# A Helical Minibinder on a Phage Tail Terminator Protein

The surface covered in this study belonged to a phage tail terminator protein from Pseudoalteromonas. It consisted of β-strands and their adjoining loops, bearing aromatic, aliphatic and charged side chains. All structures and binding changes described here were computed rather than measured.

Target sequence: MVELTDNHLLASEPLKTALQAVPGIRHVQYLNELDELDQVQYTPTLFYLYFGDDISDKANAGASMQLKQTWLVVLVDRLGCEQSTGKLLTSTIRALAGKKTDMVGPWQRVNTPIKPRYTKGYGFFPLAFTSQFKMRGN

Starting binder sequence: SSDEEILEALREGLDEEAAAAVRRFMRALRKMGLSEDAVDDHARAFWDMLNEQIERRVRRVSRALRRAS

Co-folded model of the target and the binder:
């Protein structure tokens, strides 16, 4: 189990690296910190953000705790080729689901009931993933 | 009750986090060159996704509080 020590959002870098490796993705954008960017190339873009922790009801408070972080991933793509969007979605899911590194345990895809949305020539495709971590309480 | 106060505080904190994330999402979409109408439509979809995650978490905490009482 990956231990969080001095960086609660340690998973952001391996997540970015995995998303940047998805074929056909032009840009990957972190939403918890939006640094000044010289240029943001148009679509397809993968946005990602950390959206909180769930601590197990049986977590060992005080000595150590186990927590499940939720990270959201949103594909924004220009409409015009359904097969291209479908391949991007499959590749994005495969880049994360079940994958792990030294800094993040295996990603688990979890439900998001929000359907894809198509408007103004763009598609919005939300995904959600979780990973387990541990950290010392005190 | 203190349970209701806990749930209300949780929702307020999550709403603030979601609002901040939506603002950052909108800024990024504008830098991509999307029109304001497209930014607004996608921001609403993003907010809906975040709100669904908030509702799930509030419901889980609510169940845990009832089980402890």
């Amino acid at each position: 189990m990956v231990e969080l020590t001095d960086n609660h959002l340690l998973a952001s870098e391996p997540l970015k690296t995995a998303l940047q490796a998805v074929p056909g993705i032009r840009h990957v954008q972190y939403l918890n910190e939006l640094d000044e960017l010289d240029q943001v190339q148009y679509t397809p873009t993968l946005f990602y953000l950390y959206f909180g922790d769930d601590i197990s009801d049986k977590a060992n408070a005080g000595a150590s705790m186990q927590l499940k972080q939720t990270w959201l991933v949103v594909l924004v793509d220009r409409l015009g080729c359904e097969q291209s969007t479908g391949k991007l979605l499959t590749s994005t899911i495969r880049a994360l689901a079940g994958k792990k590194t030294d800094m993040v345990g295996p990603w688990q895809r979890v439900n998001t009931p929000i359907k894809p949305r198509y408007t103004k020539g763009y598609g919005f495709f939300p995904l959600a993933f979780t990973s387990q971590f541990k950290m010392r309480g005190n | 009750s203190s349970d209701e106060e806990i749930l209300e505080a949780l929702r307020e904190g999550l709403d603030e986090e979601a609002a901040a994330a939506v603002r950052r999402f909108m800024r990024a979409l504008r830098k991509m060159g999307l029109s304001e109408d497209a930014v607004d439509d996608h921001a609403r979809a993003f907010w809906d996704m975040l709100n669904e995650q908030i509702e799930r978490r509030v419901r889980r905490v609510s169940r845990a509080l009832r089980r402890a009482s």

The binder had 69 residues, with two helices joined by a loop. Each round mutated the incumbent, the best design so far, and mutations were carried forward only when the variant replaced it.

## 1. A18P and L50F

A18P placed proline in helix 1, and L50F enlarged a hydrophobic residue in helix 2. The starting design had no reliable pose from which to read contacts. One would expect this variant to bind more weakly than the incumbent, which stayed. The variant also lacked a pose, although proline may have disturbed the helix.

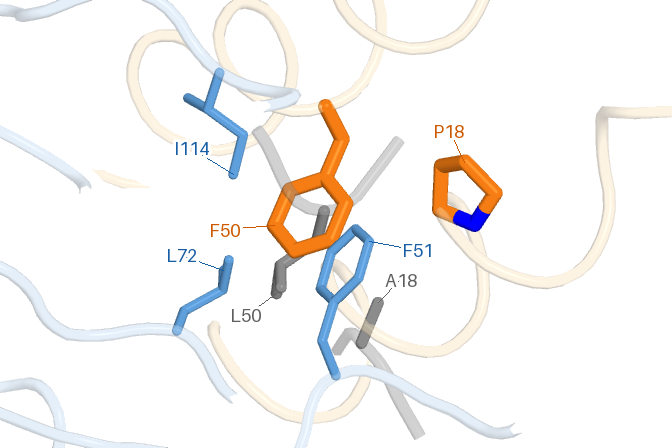
L50F and A18P near target F51, L72 and I114, with old side chains gray, new ones orange and target residues blue. These views use one predicted model apiece and draw its polar contacts as dashes; the text counts only contacts that most of the models share.

## 2. A18R and F25P

A18R added a charge to helix 1, and F25P exchanged an aromatic ring there for proline. Neither original residue had assignable contacts. The change was predicted to hurt binding and was dropped. No dependable pose emerged, and proline, lacking an amide hydrogen, plausibly interrupted the helix.

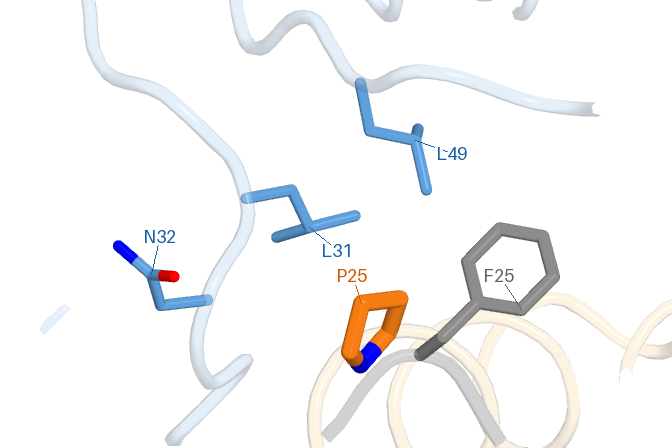
F25P near target L31, N32 and L49, with the old binder overlaid on the new pose.

## 3. K31I and R56K

K31I removed a charge from helix 1, while R56K conserved one in helix 2, both at positions with unknown partners. The mutant was classed as reducing predicted affinity and was discarded. Its placement remained uncertain, so contacts offered no explanation.

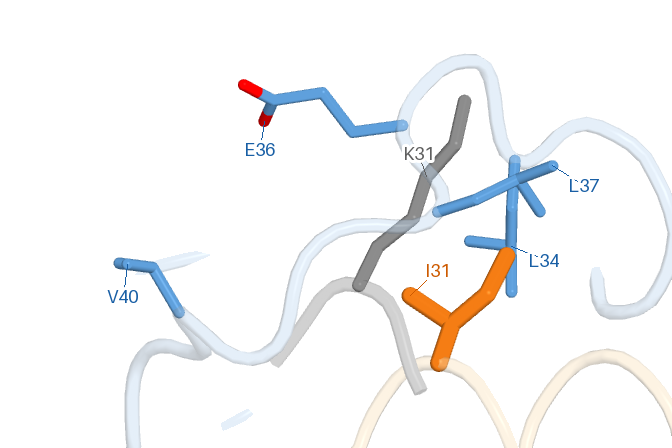
K31I near target L34, E36, L37 and V40.

## 4. A28F

A28F put a bulky ring on helix 1, where alanine had no established contacts. For this binder, the mutation hindered modelled binding, and alanine stayed. The added hydrophobic surface produced no credible pose, leaving the cause unresolved.

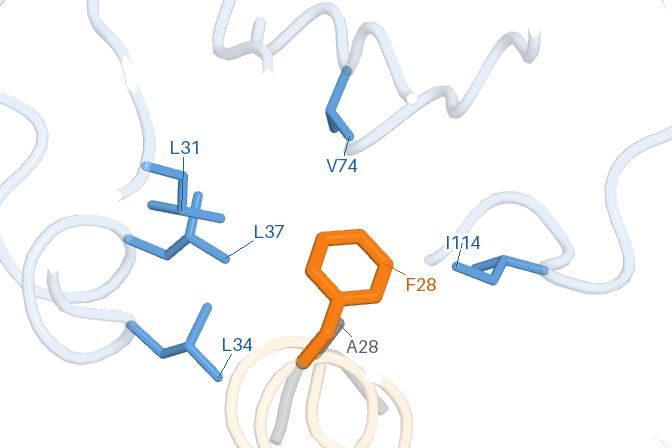
A28F near target L31, L34 and L37, with the old binder overlaid on the new pose.

## 5. F46L

F46L replaced a helix 2 phenylalanine, whose contacts were undefined, with a smaller hydrophobic residue. One would expect tighter binding from this variant, and it became the incumbent. A convincing pose now appeared, with binder L46 resting against target F124. Leucine probably fitted a space in which the rigid ring had prevented close packing.

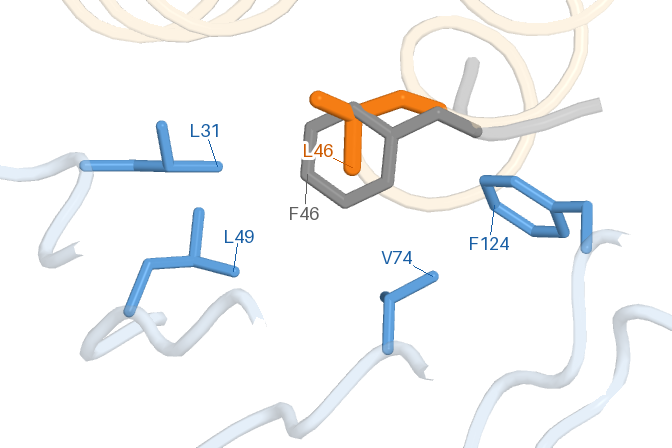
F46L near target L31, L49, V74 and F124.

## 6. F25M, G33I and M49V

F25M removed a helix 1 ring that touched target L31, F47, V76 and F124. G33I replaced a loop glycine grazing target Y122, and M49V shortened a helix 2 residue lying against target L72, I114, F124 and P126.

The change was predicted to hurt binding severely and was rejected. The pose became unreliable. Two hydrophobic anchors may have been weakened, or the loop strained, but these effects could not be separated.

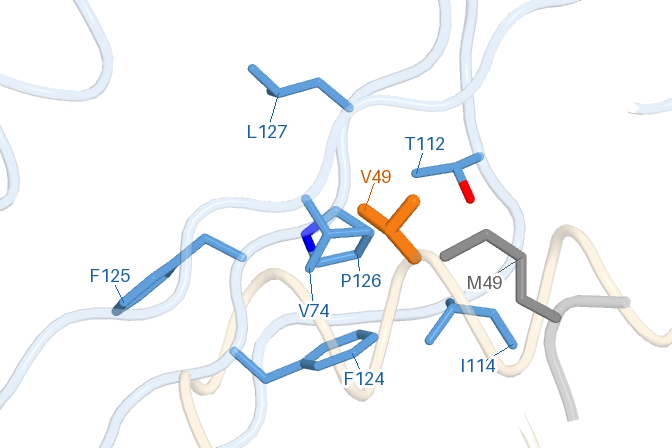
M49V, overlaid on the earlier pose, near target I114, F124 and P126.

## 7. Q53F and R60G

In helix 2, Q53F replaced a glutamine touching target F51, and R60G removed an arginine paired with target D54. The mutant was classed as roughly neutral for predicted affinity, and the incumbent stood.

Binder F53 reached target F51, L72, P113 and A128, and binder M49 gained target T112, but the glycine made no lasting contact. Better packing may have offset the lost salt bridge.

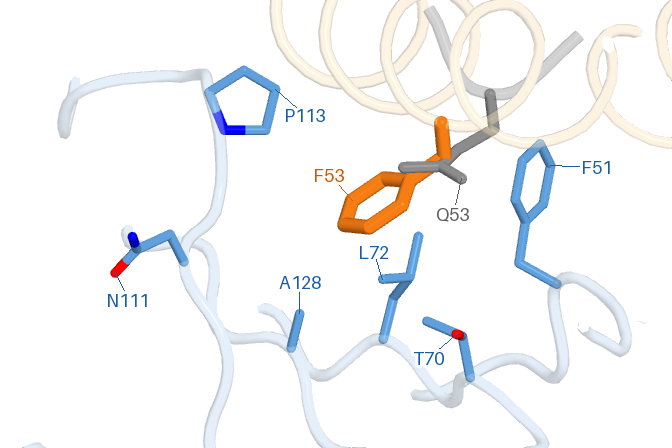
Q53F near target F51, L72, P113 and A128.

## 8. L34M and M49L

L34M altered a loop residue resting on target Y122, and M49L altered the helix 2 contact with target L72, I114, F124 and P126. For this binder, the pair helped predicted binding, and both were kept.

Binder M34 retained target Y122, while binder L49 held all the former partners except F124. Elsewhere, binder K31 gained a hydrogen bond to the backbone of target L37, and binder D41 lost its salt bridge to target R117. A subtle reseating of the helices may have been responsible.

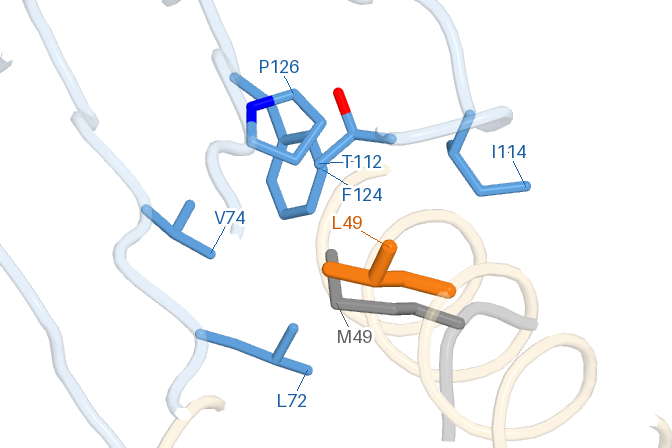
M49L near target L72, I114, F124 and P126.

## 9. H42Q and R56A

In helix 2, H42Q replaced a histidine contacting target T119, Y122 and F124, and R56A trimmed an arginine that brushed target N111 and P113. The variant was expected to bind more tightly and became the incumbent.

Binder Q42 kept only target F124, binder A56 had no stable partner, and binder M32 lost target T43. These diminished contacts did not explain the gain, though alanine may have stabilized the helix.

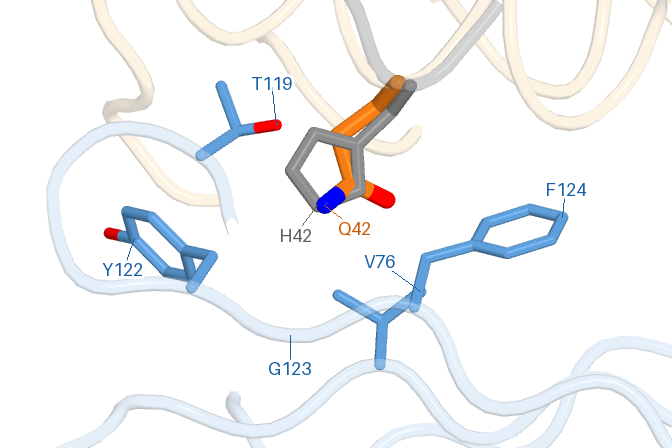
H42Q near target V76, T119, Y122 and F124.

## 10. A56E

A56E added a negative charge at a helix 2 position without steady target contact. The change was about neutral for computed binding and was not retained. Although binder L49 gained target T112, the glutamate found no partner, presumably remaining in solvent.

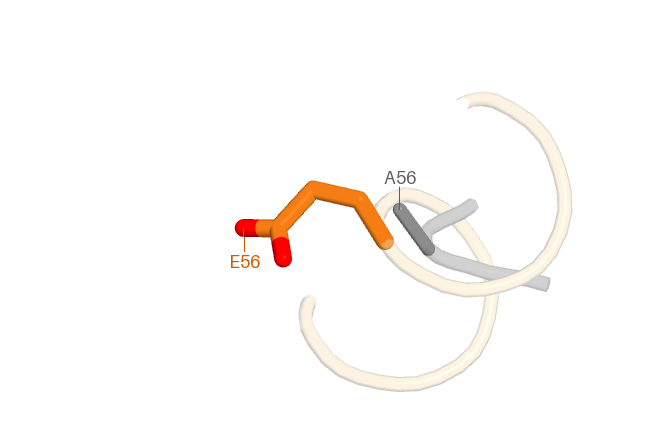
A56E, with no target residue close enough to be drawn.

## 11. R27L, L29V and L49I

R27L and L29V altered helix 1 residues that respectively skimmed target L37 and pressed against target F47. L49I reshaped the helix 2 contact with target L72, I114 and P126.

The mutant was classed as greatly reducing predicted affinity and was discarded. No trustworthy pose remained. Valine and isoleucine branch close to the backbone, which may have compromised both helicity and fit, although no mutation was tested alone.

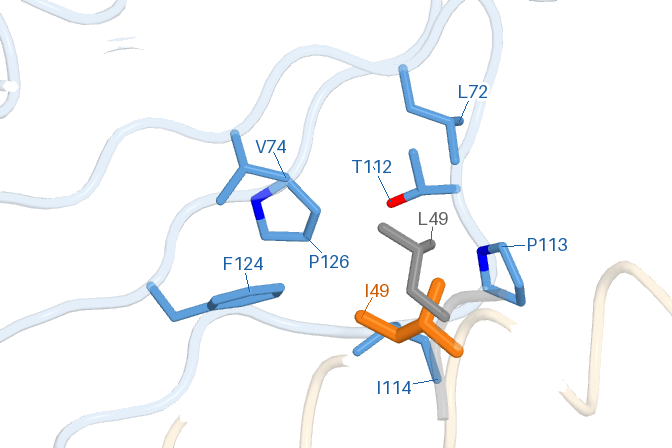
L49I, overlaid on the earlier pose, near target L72, I114 and P126.

## 12. Q53M, A56E and A64R

Along helix 2, Q53M replaced the glutamine on target F51, while A56E and A64R replaced alanines without stable partners. For this binder, the combination helped modelled binding and was carried forward.

Binder M53 spanned target F51, L72 and P113, binder E56 grazed target P113, and binder R64 hydrogen-bonded to the backbone of target I55. Since A56E alone had been neutral, the wider packing and new hydrogen bond were the likelier contributors.

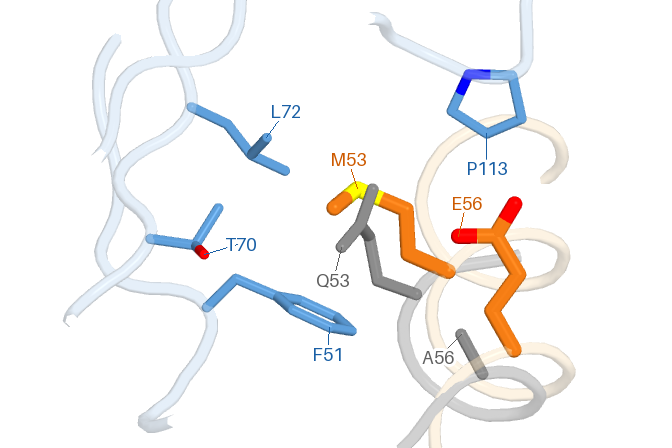
Q53M and A56E near target F51, T70, L72 and P113.

## 13. D41E

D41E lengthened a helix 2 acid that touched target T119 and formed a salt bridge with target K120. One would expect the variant to bind about as tightly as the incumbent, which remained. Glutamate kept the T119 contact but lost the bridge, suggesting that this ion pair contributed little.

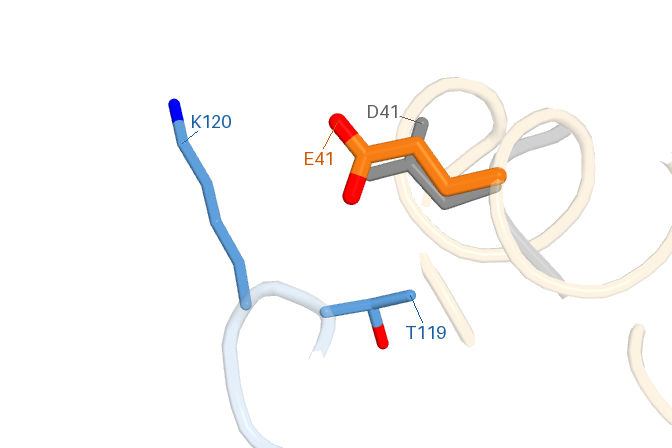
D41E near target T119 and K120.

## 14. L46H and E52D

In helix 2, L46H replaced the leucine against target F124, and E52D shortened an acid resting on target P113. The change was predicted to hurt binding greatly and was dropped. The binder could no longer be placed with confidence. Burying polar histidine among hydrophobic residues was a plausible cause, though aspartate could also have weakened the helix.

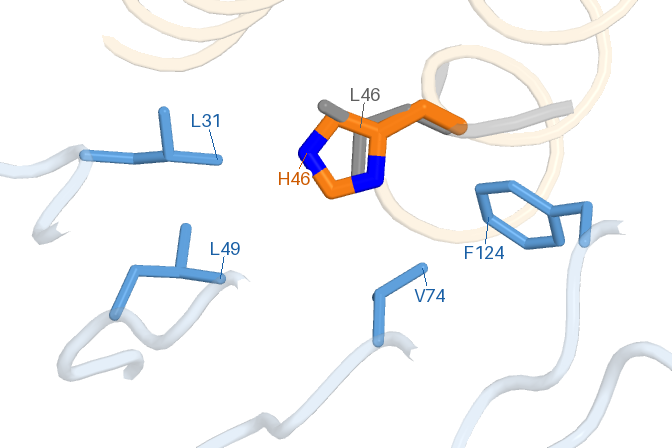
L46H, overlaid on the earlier pose, near target L31, L49, V74 and F124.

## 15. M32Q and R57K

M32Q changed a helix 1 methionine contacting target Q41, T45 and F47. R57K changed a helix 2 arginine in glancing contact with target F51, G52 and D53. The mutant was classed as enhancing predicted affinity and became the incumbent.

Binder Q32 stayed against target Q41 and hydrogen-bonded to target T45. Binder K57 formed a hydrogen bond to the backbone of target D53 and a salt bridge with target D54. Both appeared to suit the polar margins of the site, and either could have driven the gain.

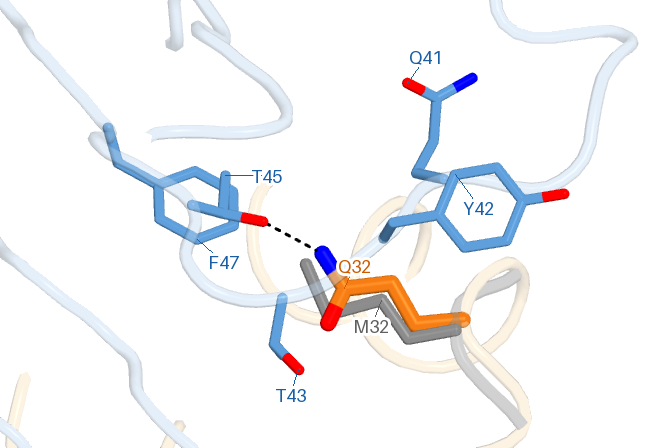
M32Q near target Q41, T43, T45 and F47.

## 16. M34E and R60Y

M34E put a charge at the loop position against target Y122, and R60Y replaced the helix 2 arginine paired with target D54. For this binder, the pair strongly hindered predicted binding and was rejected. The pose became indeterminate. Losing that arginine had been tolerated alongside Q53F, which cast suspicion on the glutamate, but tyrosine might have carried its own penalty.

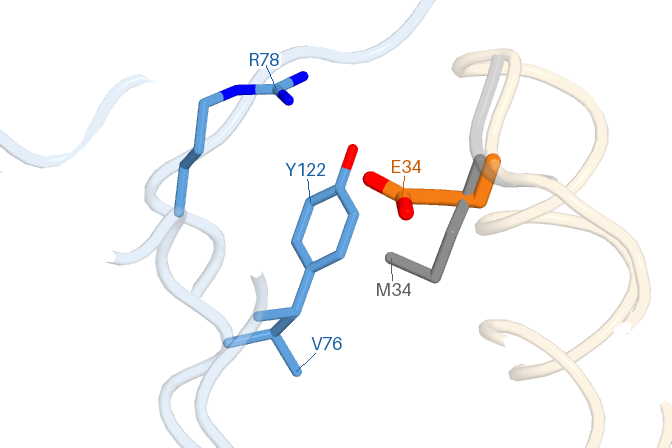
M34E, overlaid on the earlier pose, near target V76, R78 and Y122.

## The final design and the target's preferences

The best design was the incumbent from round 15, predicted to bind far better than the start and with a confidently modelled interface. It carried M32Q, L34M, H42Q, F46L, M49L, Q53M, R56E, R57K and A64R.

Final binder sequence: SSDEEILEALREGLDEEAAAAVRRFMRALRKQGMSEDAVDDQARALWDLLNEMIEEKVRRVSRRLRRAS

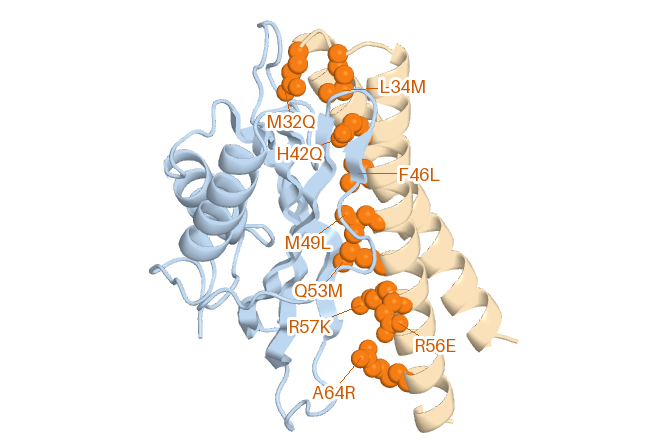
The final complex, with the target pale blue, the binder pale orange and side chains that differ from the start shown as orange spheres.

The predictions favored a closely fitted hydrophobic centre. Binder L46 against target F124 had the clearest support, since that mutation succeeded alone. Around it, binder F25 covered target L31, F47, V76 and F124, binder L29 met target F47, and binder L49 lay among target L72, I114 and P126. Flexible methionines suited binder positions 34 and 53, against target Y122 and F51 respectively.

At the margins, the predictions favored polar complementarity, though the evidence came from combined mutations. Binder Q32 hydrogen-bonded to target T45, binder K57 and R60 paired with target D54, and binder R64 finally paired with target D57. Binder positions 41 and 56 tolerated glutamate.

The predictions disfavored variants with helical prolines, aromatic or polar rings at binder position 46, β-branched residues at 29 or 49, loss of the ring at 25, or a negative charge at 34. Most of these were tested only in combination, but together they suggested that side-chain shape mattered as much as hydrophobicity.